# A nanobody against a Bacteroidota S4 domain protein

The site on this RNA-binding S4 domain-containing protein from Bacteroidota poses a mixed chemical problem. Leucine, methionine and phenylalanine side chains lie among charged groups and exposed loop backbone, so a binder has to cover nonpolar surface while giving the polar atoms beside it suitable partners.

Target sequence: MLEGDKVRIDKWLWAVRIFKTRSLAAEACNKGHVKIGDIPVKASREVRLGEVIKVRLAPIERQYRVKELTDKRMSAPLAVNFVEDITPQEQFDLLNAARAYGFEYREKGSGRPTKRDRRMIDRMKNYEED

Starting nanobody (VHH): QVQLQESGGGLVQAGGSLRLSCAASGNIPSTGVMGWYRQAPGKEREFVASITRSGNTNYADSVKGRFTISRDNAKNTVYLQMNSLKPEDTAVYYCAVIELIGSGGDDDYRYWGQGTQVTVSS

Computed backbone of the complex, before any changes:
Amino acid sequence: MLEGDKVRIDKWLWAVRIFKTRSLAAEACNKGHVKIGDIPVKASREVRLGEVIKVRLAPIERQYRVKELTDKRMSAPLAVNFVEDITPQEQFDLLNAARAYGFEYREKGSGRPTKRDRRMIDRMKNYEED
Amino acid sequence: QVQLQESGGGLVQAGGSLRLSCAASGNIPSTGVMGWYRQAPGKEREFVASITRSGNTNYADSVKGRFTISRDNAKNTVYLQMNSLKPEDTAVYYCAVIELIGSGGDDDYRYWGQGTQVTVSS
């Protein structure tokens, strides 16, 4: 991507494989799930080098740094040259907890979650809202 | 298409330094990532370093802190400064350019140079 070229955030998010389709990326923007500087952005917002993008990918919020601009979708191994995943480790801890609760929930008839488990479930619901 | 000309390989004592260069010519992709790979005898080709047009770098763990990749966009040339060389760095080093075509699959093109031999003696 040459200096001066412009790329919309919905296209960029799709190009670097954060979303499977451009429509899903645009929908995420329209729902307020994509933020720069903690401010939700429209799908048409132009991406700039070095920006940090927060993306709600339930049950967690991922954070990405823009390393390079592109309007062309690439294979997964190449994405590391264009995007850096800077998601805090605590988000991955929440993801692991959510998967554990999803497994228990799927088995229906298990006992009621503990107080600690409930707190984790409440966090996951906040990330999955919308 | 893209032609790649490598230079700077050779024989060097352990602990020494070499600087590889790779000049790219032809229709160089605007989104192209340039980089270096290496292949030791009997081993698969492995990633060494890459650099984007805007200067963002990536390194294999085995070379971090010893190798530095840089590029001169005006000359379409990529460099690999190799310091503190070890016998395990002995390999043919290949310059590469990756072109994104936008299909999102395994169809991203890669262009390769013919390679330059680096031999590190103890």
């Amino acid at each position: 991507m040459l200096e001066g070229d412009k790329v919309r955030i919905d296209k960029w998010l799709w190009a670097v494989r954060i979303f499977k389709t451009r429509s899903l990326a645009a929908e995420a923007c329209n729902k307020g799930h994509v933020k720069i500087g903690d401010i939700p952005v429209k799908a048409s917002r132009e991406v700039r080098l070095g920006e940090v993008i927060k993306v709600r990918l339930a049950p967690i919020e991922r954070q990405y740094r823009v390393k390079e601009l592109t309007d062309k979708r690439m294979s997964a191994p190449l994405a590391v040259n264009f995007v850096e995943d800077i998601t805090p480790q605590e988000q991955f801890d929440l993801l692991n907890a959510a998967r554990a609760y999803g497994f228990e929930y799927r088995e229906k008839g298990s006992g009621r979650p503990t107080k600690r488990d409930r707190r984790m479930i409440d966090r996951m619901k906040n990330y999955e809202e919308d | 298409q893209v032609q790649l000309q490598e230079s700077g390989g050779g024989l060097v004592q352990a602990g020494g330094s070499l600087r590889l260069s790779c000049a790219a010519s032809g229709n160089i992709p605007s989104t192209g990532v340039m980089g270096w790979y290496r292949q030791a005898p009997g081993k698969e080709r492995e990633f060494v370093a890459s650099i984007t047009r805007s200067g963002n770098t990536n390194y294999a763990d085995s070379v971090k802190g010893r190798f530095t990749i840089s590029r001169d966009n005006a000359k379409n040339t990529v460099y690999l400064q190799m310091n503190s060389l070890k016998p395990e760095d002995t390999a043919v080093y290949y310059c590469a350019v990756i072109e994104l075509i936008g299909s999102g699959g395994d169809d991203d093109y890669r262009y390769w140079g013919q390679g330059t031999q680096v031999t590190v003696s103890s």

Residues are numbered sequentially along each chain, not by an antibody scheme. All structures and outcomes here are computed predictions, and none has been confirmed by experiment. Each variant carries one or more replacements in the binder and is compared with the best design so far, from which it is made.

## The CDR3 and CDR1 edges

G102I replaces a CDR3 glycine that only grazes target K72 and R73. The variant ranks worse than the starting design. It has no reliable placement on the target, so new contacts cannot be read, but a branched side chain may restrict a loop shape that glycine allows.

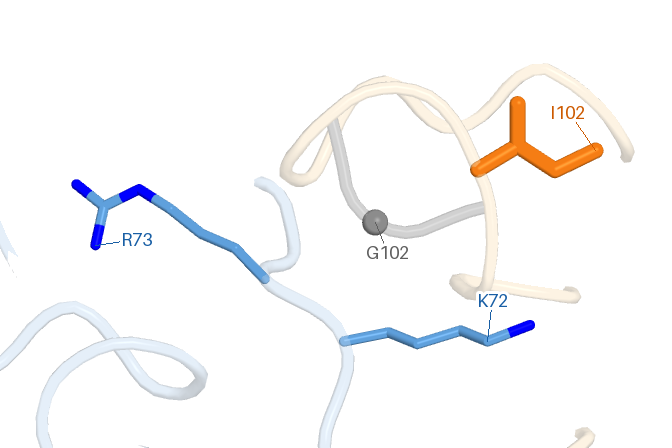
G102I laid onto the earlier pose near target K72 and R73, with the old residue gray, the new one orange and target residues blue. Throughout, dashed lines are the polar contacts of just the one model drawn; a bond that most other predictions lack is treated as absent in the text.

In CDR1, S30M changes a serine that lies against target L2 and shares a backbone-to-backbone hydrogen bond with target M1. The modelled interaction gets weaker, and the pose becomes uncertain. Although methionine seems suited to these nonpolar neighbors, its length may disturb the backbone pairing.

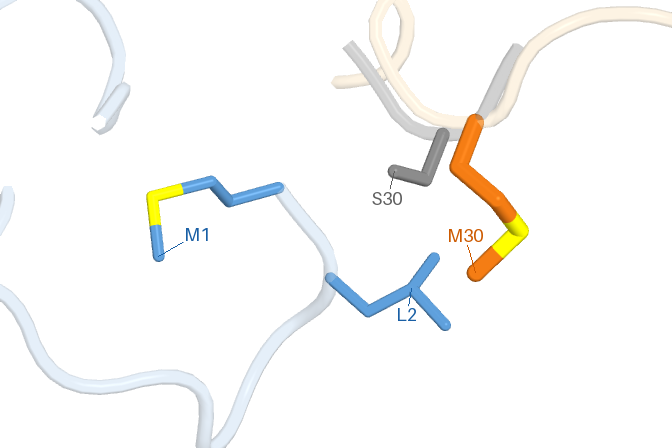
S30M beside target M1 and L2.

## CDR2 and target E68

T52E alters a CDR2 threonine that hydrogen-bonds to target E68 and fits against both E68 and N81. This variant ranks worse and yields no dependable pose. Repulsion between the new carboxylate and target E68 is plausible, as is a cost from losing the small hydroxyl-bearing side chain.

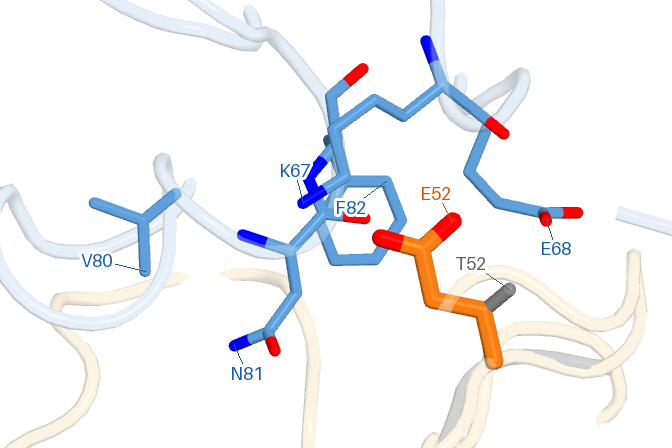
T52E laid onto the earlier pose, with target K67, E68, V80, N81 and F82.

S54Y/G102Q replaces a CDR2 serine that hydrogen-bonds to target E68 through both backbone and side chain, along with the glycine near target K72 and R73. The pair weakens the modelled interaction, leaving the binder's position unresolved. Neither replacement is tested alone, so the loss cannot be assigned to one.

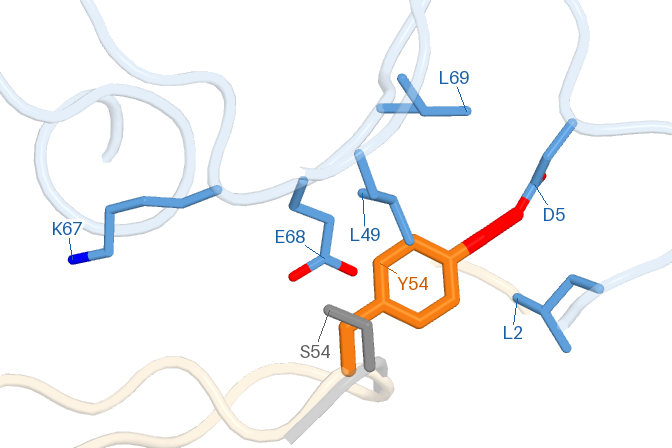
S54Y among target L2, L49, K67 and E68.

T52Y puts an aromatic ring in place of the threonine that meets target E68 and N81. It ranks worse, with no trustworthy pose to inspect. Tyrosine keeps a hydroxyl but holds it much farther from the backbone, and the ring probably needs more room than is available.

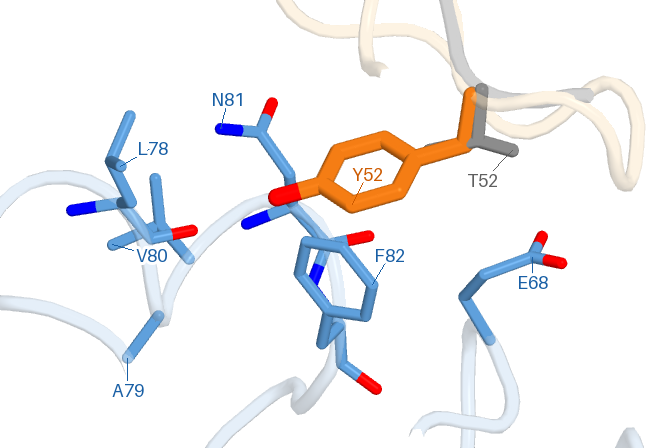
T52Y laid onto the earlier pose near target E68, L78, N81 and F82.

S54R exchanges the serine bonded to target E68 for a long, positively charged side chain. The modelled interaction gets stronger, and S54R is carried forward. The serine's hydrogen bonds are gone, but R54 lies along target L49 and E68, and binder N56 now hydrogen-bonds to E68. Binder V33 and N58 gain contact with target L78 and V80, respectively, while CDR1 gives up packing against target M1, L2 and N81. Arginine likely suits this spot because its hydrocarbon stem can cover leucine while its charge complements glutamate.

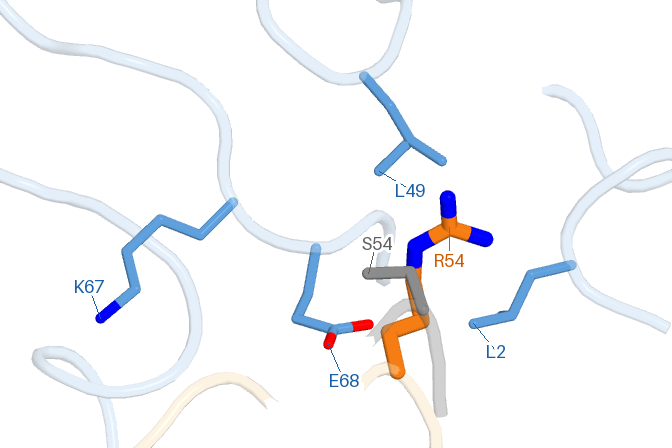
S54R with target L2, L49, K67 and E68.

## CDR1, CDR3 and the nonpolar patch

T31L changes a CDR1 threonine that has no consistent target contact in the best design so far. The variant ranks worse. No pose is predicted with confidence, so contacts offer no explanation.

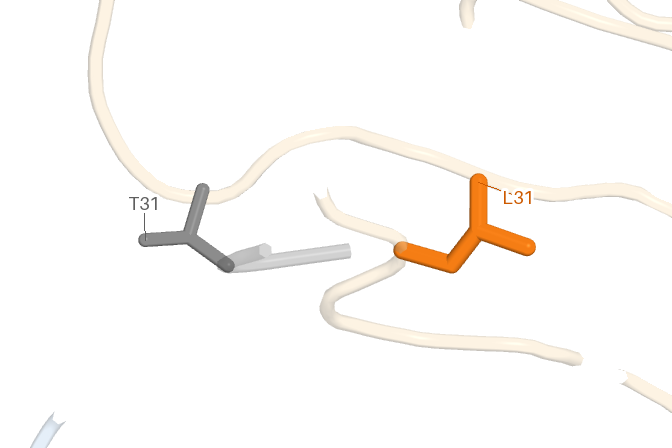
T31L laid onto the earlier pose, with no target residue close enough to be drawn.

T31L/L100P combines the same replacement with one in CDR3, where L100 rests on target K72, M74 and F82. Together they strengthen the modelled interaction, and both are kept. P100 covers target K72, M74 and L78, L31 takes over the contact with target F82, and binder D108 adds packing against target S75. Since T31L alone ranks worse, the gain appears to depend on proline, which may shape the loop or free space for L31. L100P is not tested alone, so the leucine's contribution remains open.

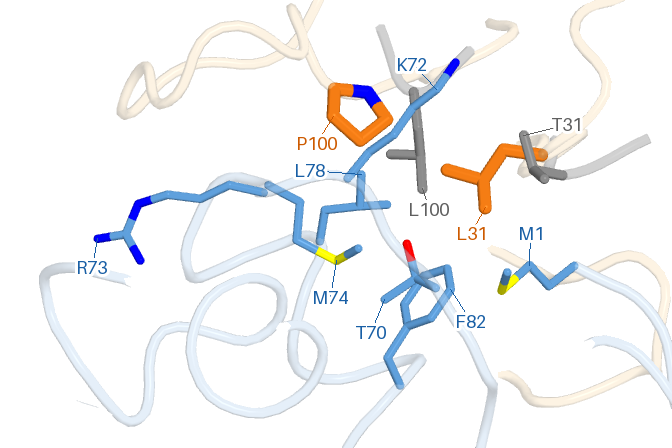
T31L/L100P with target M1, K72, M74, L78 and F82.

E99P introduces a neighboring proline at a CDR3 position with no steady partner on the target. The result ranks worse. P99 only brushes target K72, and the pose shifts. New contacts form, including binder F47 with target P77 and binder I98 with target M74, but binder L31 and V33 lose target F82 and L78, and binder N56 loses a backbone hydrogen bond to target N81. Consecutive prolines may constrain CDR3 in a way that displaces the other loops.

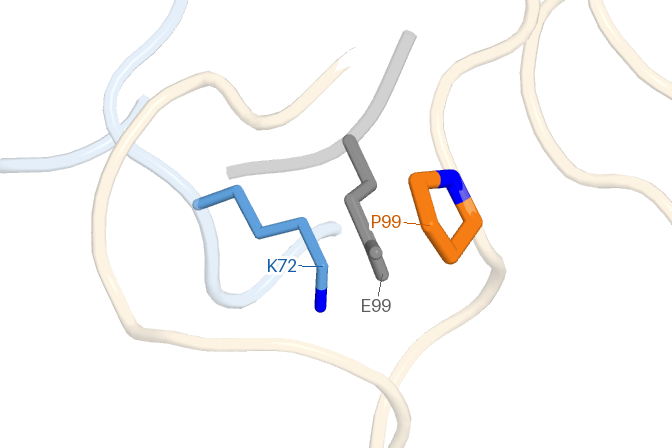
E99P near target K72, with the old binder laid onto the new pose.

P100R replaces the proline seated on target K72, M74 and L78. The modelled interaction becomes far weaker, and no reliable pose emerges. A long cationic side chain is probably a poor match for a nonpolar patch bordered by lysine, and any shaping of the loop by proline is lost too.

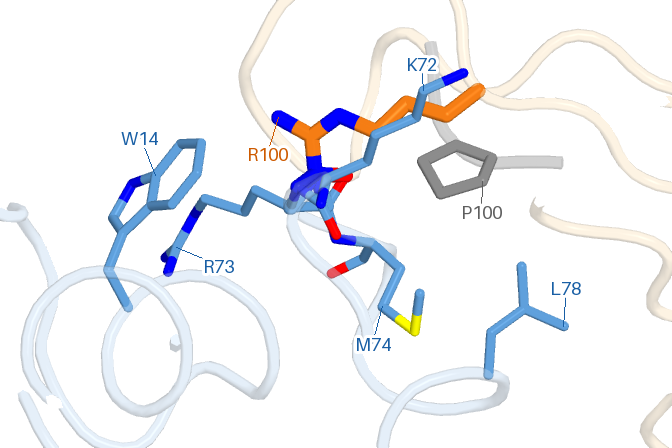
P100R with target W14, K72, R73, M74 and L78.

## Polar contacts and packing across the three loops

R54S/D108E restores serine where arginine lies against target L49 and E68, and lengthens a CDR3 aspartate that touches target L78 and hydrogen-bonds to both the backbone and side chain of target S75. This combination ranks worse. S54 hydrogen-bonds to target E68 and the K67 backbone, but binder N56 loses its bonds to target E68 and N81. E108 keeps the bond to the side chain of target S75 and loses the one to its backbone. The outcome agrees with the earlier preference for R54, although the longer acid may also contribute.

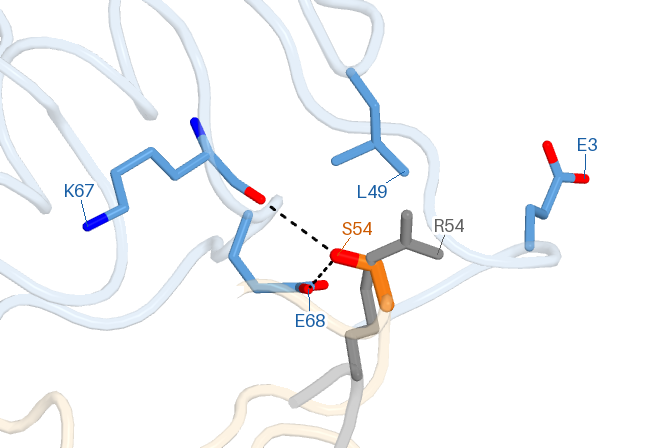
R54S with target E3, L49, K67 and E68.

T52Y/P100Q changes both the threonine at target E68 and N81 and the proline on target K72, M74 and L78. It ranks far worse and cannot be placed with confidence. T52Y is already unfavorable alone, and a polar glutamine on the nonpolar patch may add to the cost.

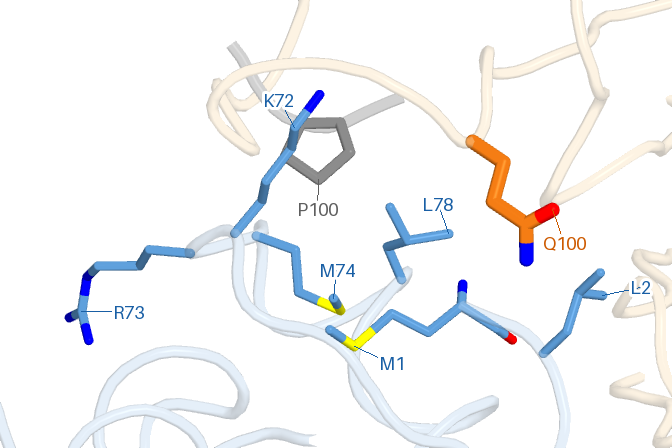
P100Q laid onto the earlier pose near target K72, R73, M74 and L78.

I101S puts a small polar residue in place of a CDR3 isoleucine that makes no lasting target contact. The modelled interaction gets stronger, and the replacement is retained. S101 itself only skims target R73. Elsewhere, binder L31 moves from target F82 to M1, T70 and K72, while binder N56 and N58 lose contacts with target N81 and V80. These exchanges do not clearly explain the gain, though serine may be easier to accommodate in a solvent-facing stretch of loop.

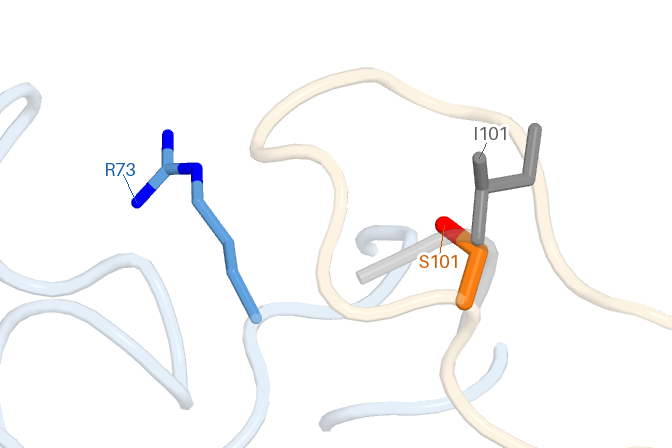
I101S beside target R73.

T52F substitutes a nonpolar ring for the threonine that bonds to target E68 and touches N81. A far weaker modelled interaction follows, with no credible pose. Glutamate, tyrosine and phenylalanine all rank below threonine here, which suggests a need for small size, a closely held hydroxyl, or both.

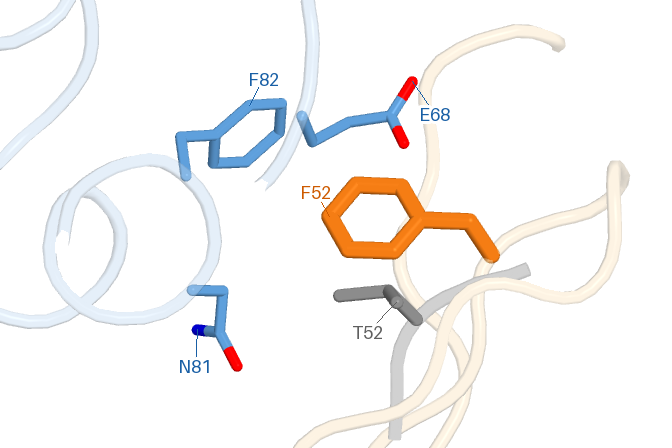
T52F with target E68, N81 and F82.

V33I/E99M enlarges a CDR1 valine that sits against target L78, N81 and F82, and replaces a CDR3 glutamate now in marginal contact with target L78. The variant ranks far worse. Both new residues keep their predecessors' partners. Binder P100 loses target K72, while binder S30 gains a hydrogen bond to the backbone of target M1 and binder L31 regains target F82. These modest changes do not account for so large a drop, and neither replacement is isolated.

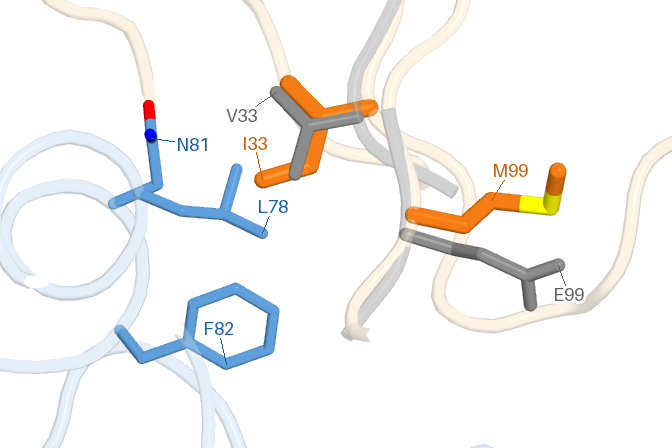
V33I/E99M with target L78, N81 and F82.

## The assembled interface

The best design overall is T31L/S54R/L100P/I101S. It ranks far better than the start, and its interface is predicted with moderate confidence.

Final sequence: QVQLQESGGGLVQAGGSLRLSCAASGNIPSLGVMGWYRQAPGKEREFVASITRRGNTNYADSVKGRFTISRDNAKNTVYLQMNSLKPEDTAVYYCAVIEPSGSGGDDDYRYWGQGTQVTVSS

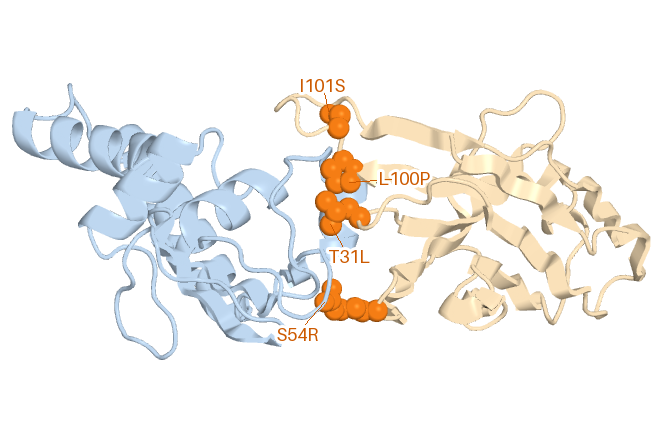
The whole final complex, with the target pale blue, the binder pale orange and the side chains of T31L/S54R/L100P/I101S as orange spheres.

Around target E68, the predictions favor a polar CDR2: a compact T52, an N56 that hydrogen-bonds to E68 and the target K67 backbone, and an R54 that covers target L49 and, in the final model, forms a salt bridge with E68. Nearby, binder S50 hydrogen-bonds to target N81.

Over target M74, L78 and F82, they favor modest nonpolar side chains, supplied by binder V33, I98 and P100, with L31 alongside supported only in combination with that proline. The rest of CDR3 suits small or acidic residues. Serine is preferred to isoleucine at 101, G102 and G104 bond through their backbones to target R73, D106 pairs with target R17, and D108 hydrogen-bonds to target S75.

The predictions disfavor aromatic or acidic residues at binder position 52, methionine at 30, proline at 99, arginine at 100 and isoleucine at 102. S54Y, G102Q, D108E, P100Q, V33I and E99M also call for caution, although each ranks worse only as part of a pair and is untested alone.